User: The target is a bacterial peptidase S26 domain-containing protein, and the binder is a nanobody.

Target: MQLILASNNQELLLWLFRLRQRFCVTGTSMFPLLQAGDEVLVDTRAYRRRLPEIGDLVVARHPHRQDLKIIKRVVLVNKNGNCFLLGENKAESNDSRSFGFITPYHIIGKVTSKFP

Starting nanobody: QVQLQESGGGLVQAGGSLRLSCAASGRTSSIHAMGWFRKAPGKEREFVAAIILSDGSTYYADSVKGRFAFSRDNAKNTVYLQMNSLKPEDTAVYYCVAAVIVRGYRGGPKVYDYWGQGTQVTVSS

Folding the sequences together gives this model.
Amino acid sequence: MQLILASNNQELLLWLFRLRQRFCVTGTSMFPLLQAGDEVLVDTRAYRRRLPEIGDLVVARHPHRQDLKIIKRVVLVNKNGNCFLLGENKAESNDSRSFGFITPYHIIGKVTSKFP
Amino acid sequence: QVQLQESGGGLVQAGGSLRLSCAASGRTSSIHAMGWFRKAPGKEREFVAAIILSDGSTYYADSVKGRFAFSRDNAKNTVYLQMNSLKPEDTAVYYCVAAVIVRGYRGGPKVYDYWGQGTQVTVSS
């Protein structure tokens, strides 16, 4: 299990300038890494010029619920750049075990820190 | 308290250049970053450029990258935005912003922002 670092001064400054977006965690799919009510900072520019990497924590649009955003870990990346996502709390996570690989189009950005 | 005053706006033809200035006064040693936002009629306020003062890192919106350049005057509390190859879609009120981080009452960091009054940039075709 990888830890997520609390936001430092640079992350807060980037957030002020809209170079990070703040998202609130709902549900339990990322427990114990993240809990409902936690907030994270997300770099929405992270994947403009590079694919997601294994281990990245990402915010994505759910492939079957167009208004639903999910937070999951990238555990596989295939040769086309499509990502297999898992929640940290496998028993409580709706993730790629049910909806398969997702394209980078659905990935909103990389989680860079936990907001204080 | 930090006060910001923008200058350098005006009317320019497409393809032209302008240099915006933002002078900071007050508790300027507490400023951690400075930047620019813009607001065009019918659009939401958008990020343009920023500089992190501790390491000099600069950031640009995609729409201005390669055309706009940030600089600062080490002898003054002033930053500049050099705007080249201006387009009609760059027309907006440009706001200077300064960011300050302090230790919050409960021990976590807090970010405070200070805004100038804005300077109009109009790019005609």

Where is the site?

Reply: It centres on a largely hydrophobic target helix, N9 to F17, and the following loop residues R18 and L19. Numbering is sequential along each chain, not an antibody scheme, and all mutations are in the nanobody. Every structure and outcome here is computed, with no measurement behind it.

User: How does binding shift with H to N at position 32 and G to L at position 108?

Reply: Predicted binding shifts upward, making this candidate the baseline. N32 in CDR1 rests against target L13, as histidine does, while position 108 in CDR3 has no stable contact either way. The contacts don't explain the gain.

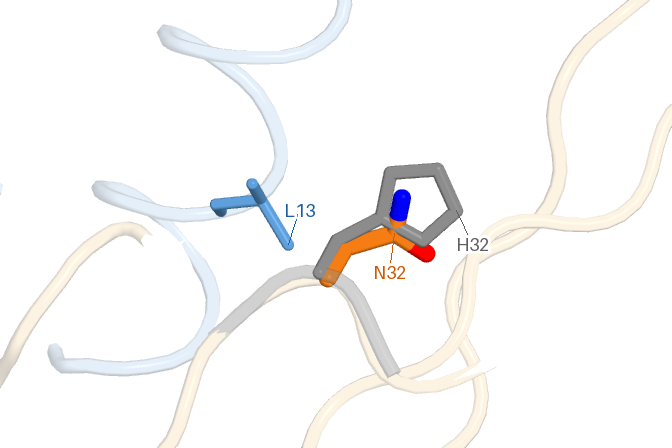
H to N at position 32 beside target L13, with the old side chain gray, the new one orange and the target blue. In every panel, a dashed line is a polar contact in that particular model; the description keeps to bonds found in a majority of the models.

User: What do A to M at position 33 and I to P at position 101 do?

Reply: They severely erode predicted binding, leaving no reliable placement. In the baseline, A33 meets target L13 and F17, and I101 meets target N9 and L13. Methionine may crowd the helix, or proline may distort CDR3.

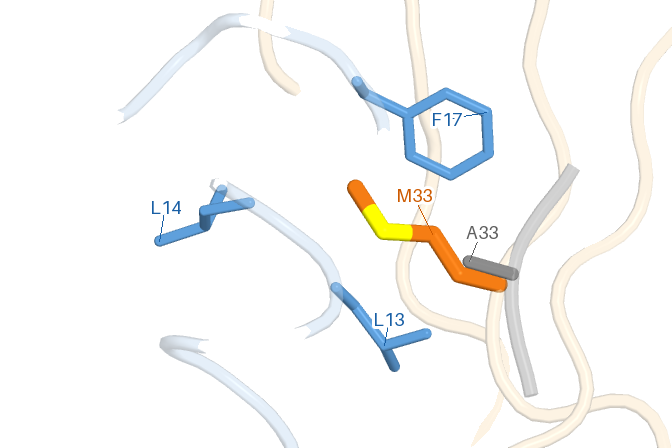
A to M at position 33, with target L13, L14 and F17.

User: Would N to P at position 32 with I to L at position 101 be better or worse?

Reply: Worse, by prediction. Both still touch target L13, and L101 keeps target N9. Contact with target F17 passes from binder A33 to A99, suggesting a less favorable seating of the helix.

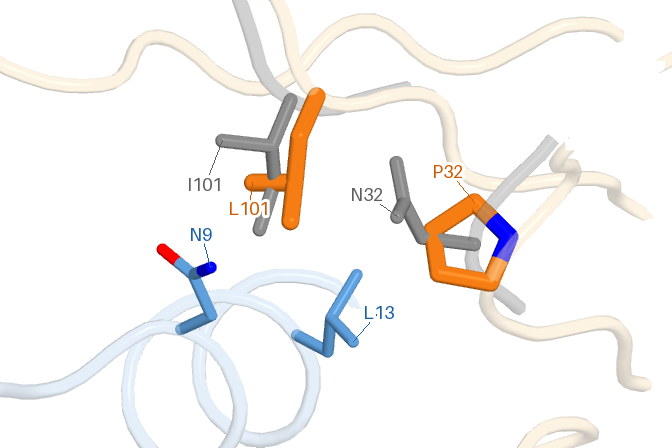
N to P at position 32 and I to L at position 101, with target N9 and L13.

User: Is affinity gained or lost with A to I at position 33 and A to V at position 99?

Reply: Much predicted affinity is lost, and the binding geometry becomes uncertain. Baseline A33 lies against target L13 and F17, and A99 against target L16. Branched side chains may not fit there.

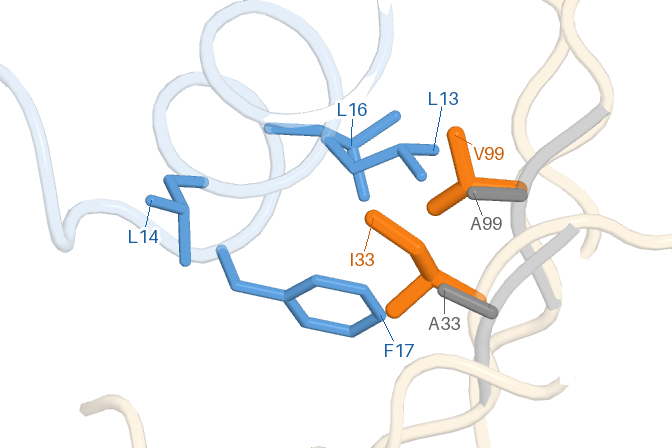
A to I at position 33 and A to V at position 99, overlaid on the baseline pose with target L13, L14, L16 and F17.

User: Predict engagement after S to N at position 57 and A to G at position 99.

Reply: Probably stronger, and both mutations join the baseline. Position 57 in CDR2 has no lasting contact before or after. G99 gives up alanine's packing and only grazes target L13 and L16. Binder I52, I101 and V111 gain target L14, L12 and W15 respectively, though binder Y59 loses its hydrogen bond to target Q10. Removing a methyl may let the helix settle closer.

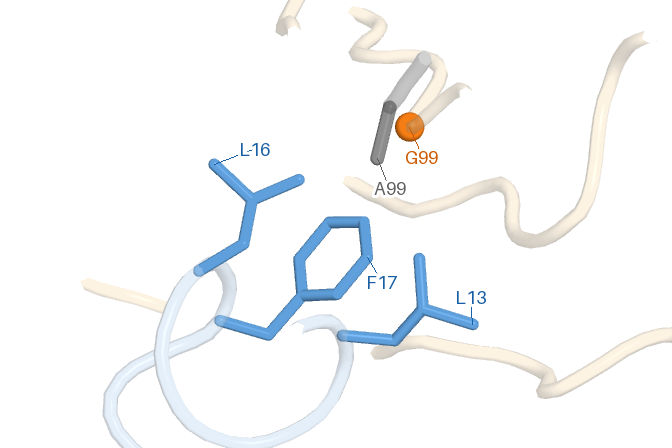
A to G at position 99, with target L13, L16 and F17.

User: Does I to V at position 52 with P to H at position 109 lose affinity?

Reply: Yes, computed affinity falls. I52 covers target L13 and L14, whereas the shorter valine only brushes L13. P109 sits on target L12, whereas histidine skims N9 and L12. Thinner hydrophobic packing is a plausible cause.

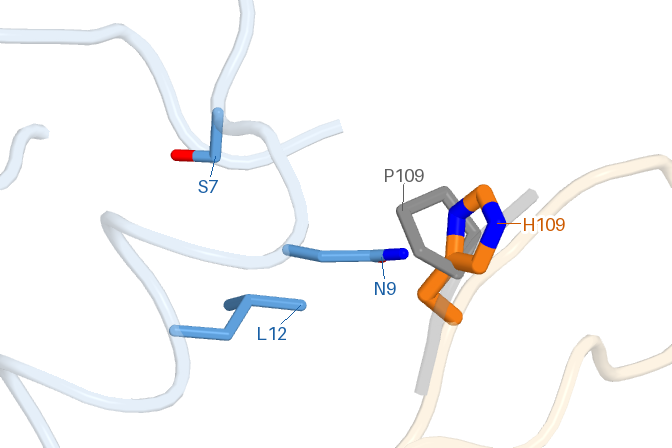
P to H at position 109, with target S7, N9 and L12.

User: Which way does binding move with G to S at position 35 and A to S at position 50?

Reply: Sharply downward, in the prediction. Both serines press on target F17, which A50 already contacts and G35 hardly reaches. Binder P109 gains target P116, but binder I52 and V111 lose target L14 and W15. Burying hydroxyls beside a nonpolar ring may be costly.

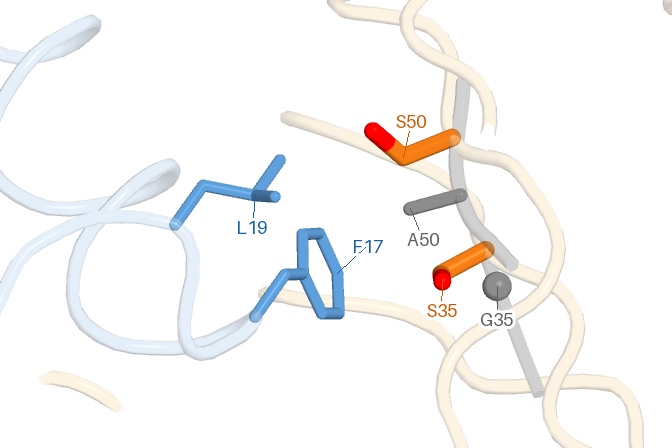
G to S at position 35 and A to S at position 50, with target F17 and L19.

User: How do V to W at position 97 and I to L at position 101 change binding?

Reply: They greatly erode modelled binding, and no dependable complex emerges. V97 touches target F17, and I101 spans target N9, L12 and L13. An earlier candidate stays docked with L101, so tryptophan's bulk is the likelier problem.

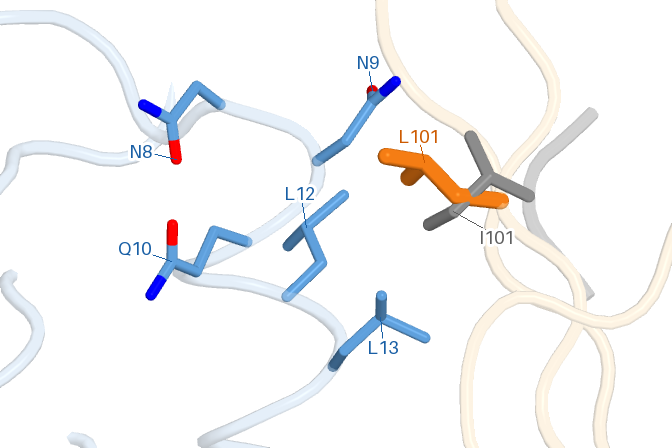
I to L at position 101, overlaid on the baseline pose with target N8, N9, Q10, L12 and L13.

User: Is I to L at position 52 with Y to F at position 59 better or worse?

Reply: Neither: predicted binding is about the same, so the baseline stays. L52 keeps target L13 and L14 and adds Q10. F59 covers target L14 and L19 as tyrosine does, suggesting the hydroxyl is dispensable here.

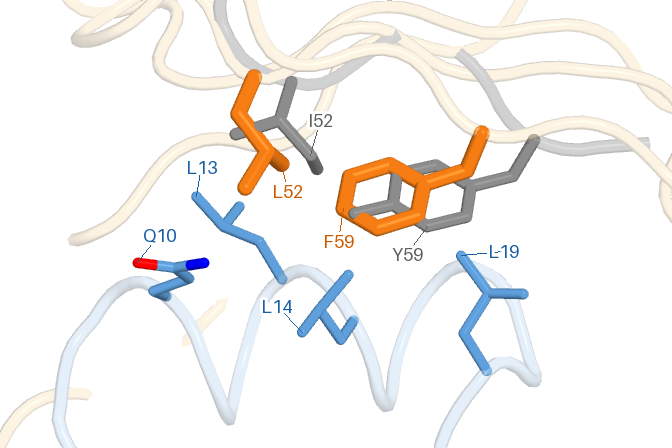
I to L at position 52 and Y to F at position 59, with target Q10, L13, L14 and L19.

User: Do I to T at position 101 and K to N at position 110 gain or lose affinity?

Reply: A large loss is expected. T101 keeps target N9 and L13 but drops L12, and binder V111 loses target W15. Position 110 only grazes target L12 either way. Smaller, polar threonine may cover the leucines poorly.

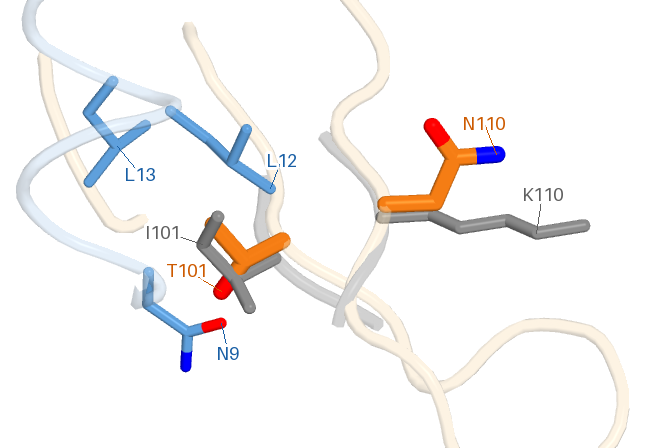
I to T at position 101 and K to N at position 110, with target N9, L12 and L13.

User: What happens to engagement with A to Y at position 50 and P to F at position 109?

Reply: It is predicted to be far weaker, with no trustworthy pose. Baseline A50 abuts target F17, and P109 abuts target L12. Either aromatic ring may be too large, and losing proline may loosen CDR3.

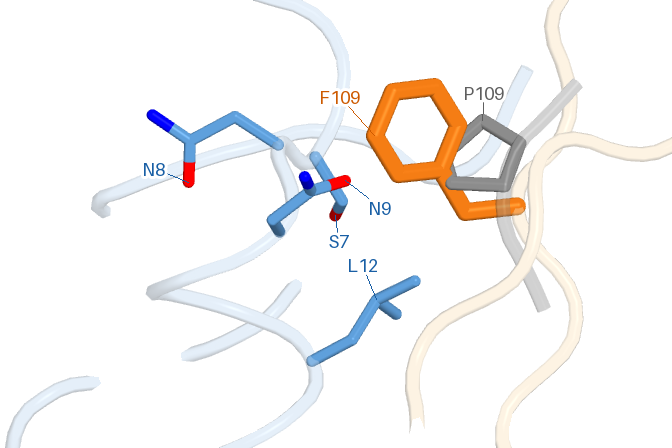
P to F at position 109, overlaid on the baseline pose with target S7, N8, N9 and L12.

User: Is affinity lost with G to N at position 35 and G to A at position 99?

Reply: Yes, predicted affinity drops steeply, and the placement is unresolved. G35 lightly touches target F17, and G99 target L13 and L16. The starting nanobody accommodates A99, so suspicion falls on asparagine crowding target F17.

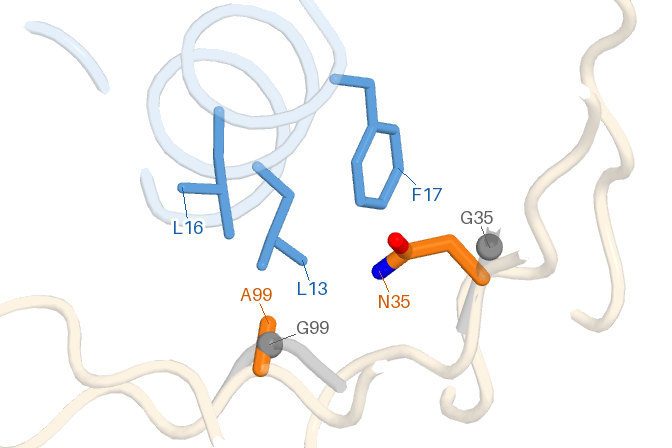
G to N at position 35 and G to A at position 99, with target L13, L16 and F17.

User: How does binding shift with Y to L at position 59 and P to E at position 109?

Reply: Far downward, as modelled, without a credible complex. The mutations remove a ring from target L14 and L19 and put a charge where proline meets target L12. Either could disrupt hydrophobic packing.

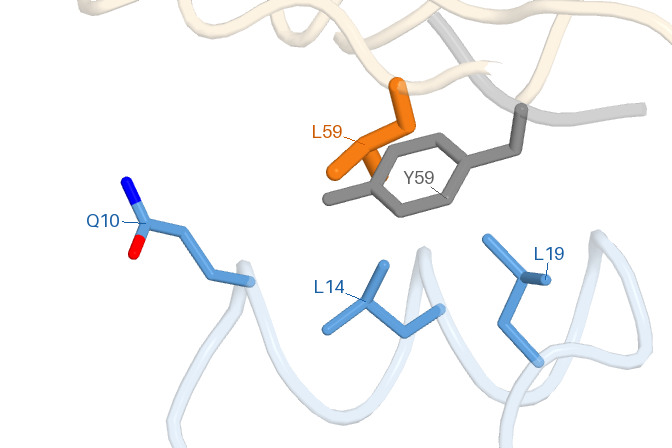
Y to L at position 59, with target Q10, L14 and L19.

User: What is the effect of G to Q at position 35 and V to L at position 111?

Reply: They badly erode expected binding, and no clear pose remains. Glutamine may lack room where G35 borders target F17. Leucine may also upset valine's fit against target L12, W15 and L16.

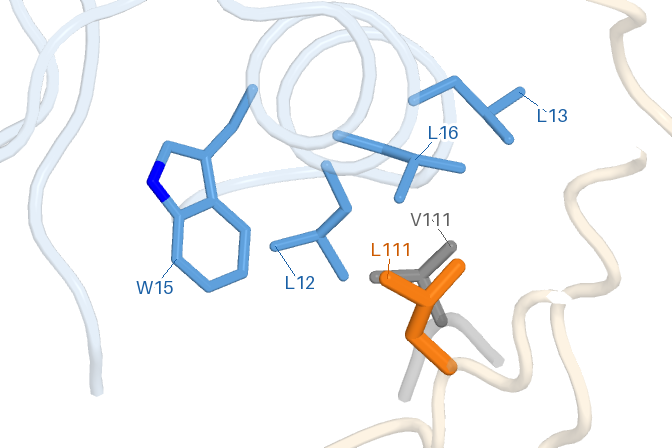
V to L at position 111, overlaid on the baseline pose with target L12, L13, W15 and L16.

User: Would A to V at position 50 with Y to R at position 112 be better or worse?

Reply: Better, by prediction, and this becomes the baseline. V50 keeps alanine's contact with target F17, perhaps filling the space more fully. R112 brushes target L16, where tyrosine has no stable contact. Binder I52 and P109 gain target Q10 and P116, while binder A33 and V111 lose target F17 and L12. Binder R45 also nears the like-charged target R18. Neither mutation can take sole credit.

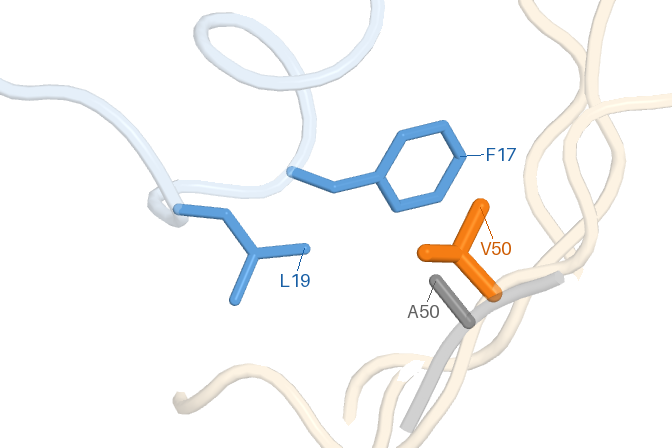
A to V at position 50, with target F17 and L19.

User: Which design is best overall?

Reply: That last candidate, which has a confidently modelled interface and is predicted to bind far better than the start. It carries N32, V50, N57, G99, L108 and R112.

Final nanobody: QVQLQESGGGLVQAGGSLRLSCAASGRTSSINAMGWFRKAPGKEREFVAVIILSDGNTYYADSVKGRFAFSRDNAKNTVYLQMNSLKPEDTAVYYCVAGVIVRGYRGLPKVRDYWGQGTQVTVSS

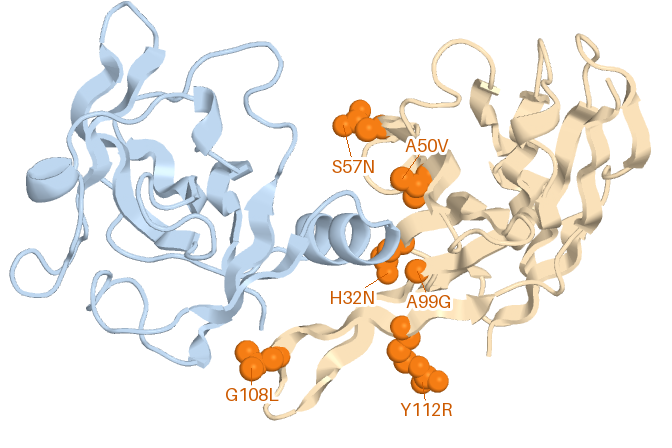
The final complex, with the target pale blue, the binder pale orange and the changed side chains as orange spheres.

User: What does this target want from a binder?

Reply: The predictions favor a snug hydrophobic cradle for its helix. Binder F37, F47, V50 and V97 surround target F17. Along the target's leucines, they favor isoleucine or leucine at binder position 52, an aromatic ring at 59, isoleucine at 101 and proline at 109, with V111 covering target W15 and L16.

Polar contacts line the edge, though no candidate mutates these residues: binder S54 and D55 hydrogen bond to target Q10, binder R45 makes a backbone hydrogen bond with target R18, and binder D62 forms a salt bridge with target R48.

Because the mutations come in pairs, single-position preferences are inferences. The predictions favor keeping binder position 33 small, glycine at 35 and 99, and compact nonpolar side chains at 50 and 97. They disfavor bulky or polar additions around target F17, and shortened or polar replacements against the helix's leucines.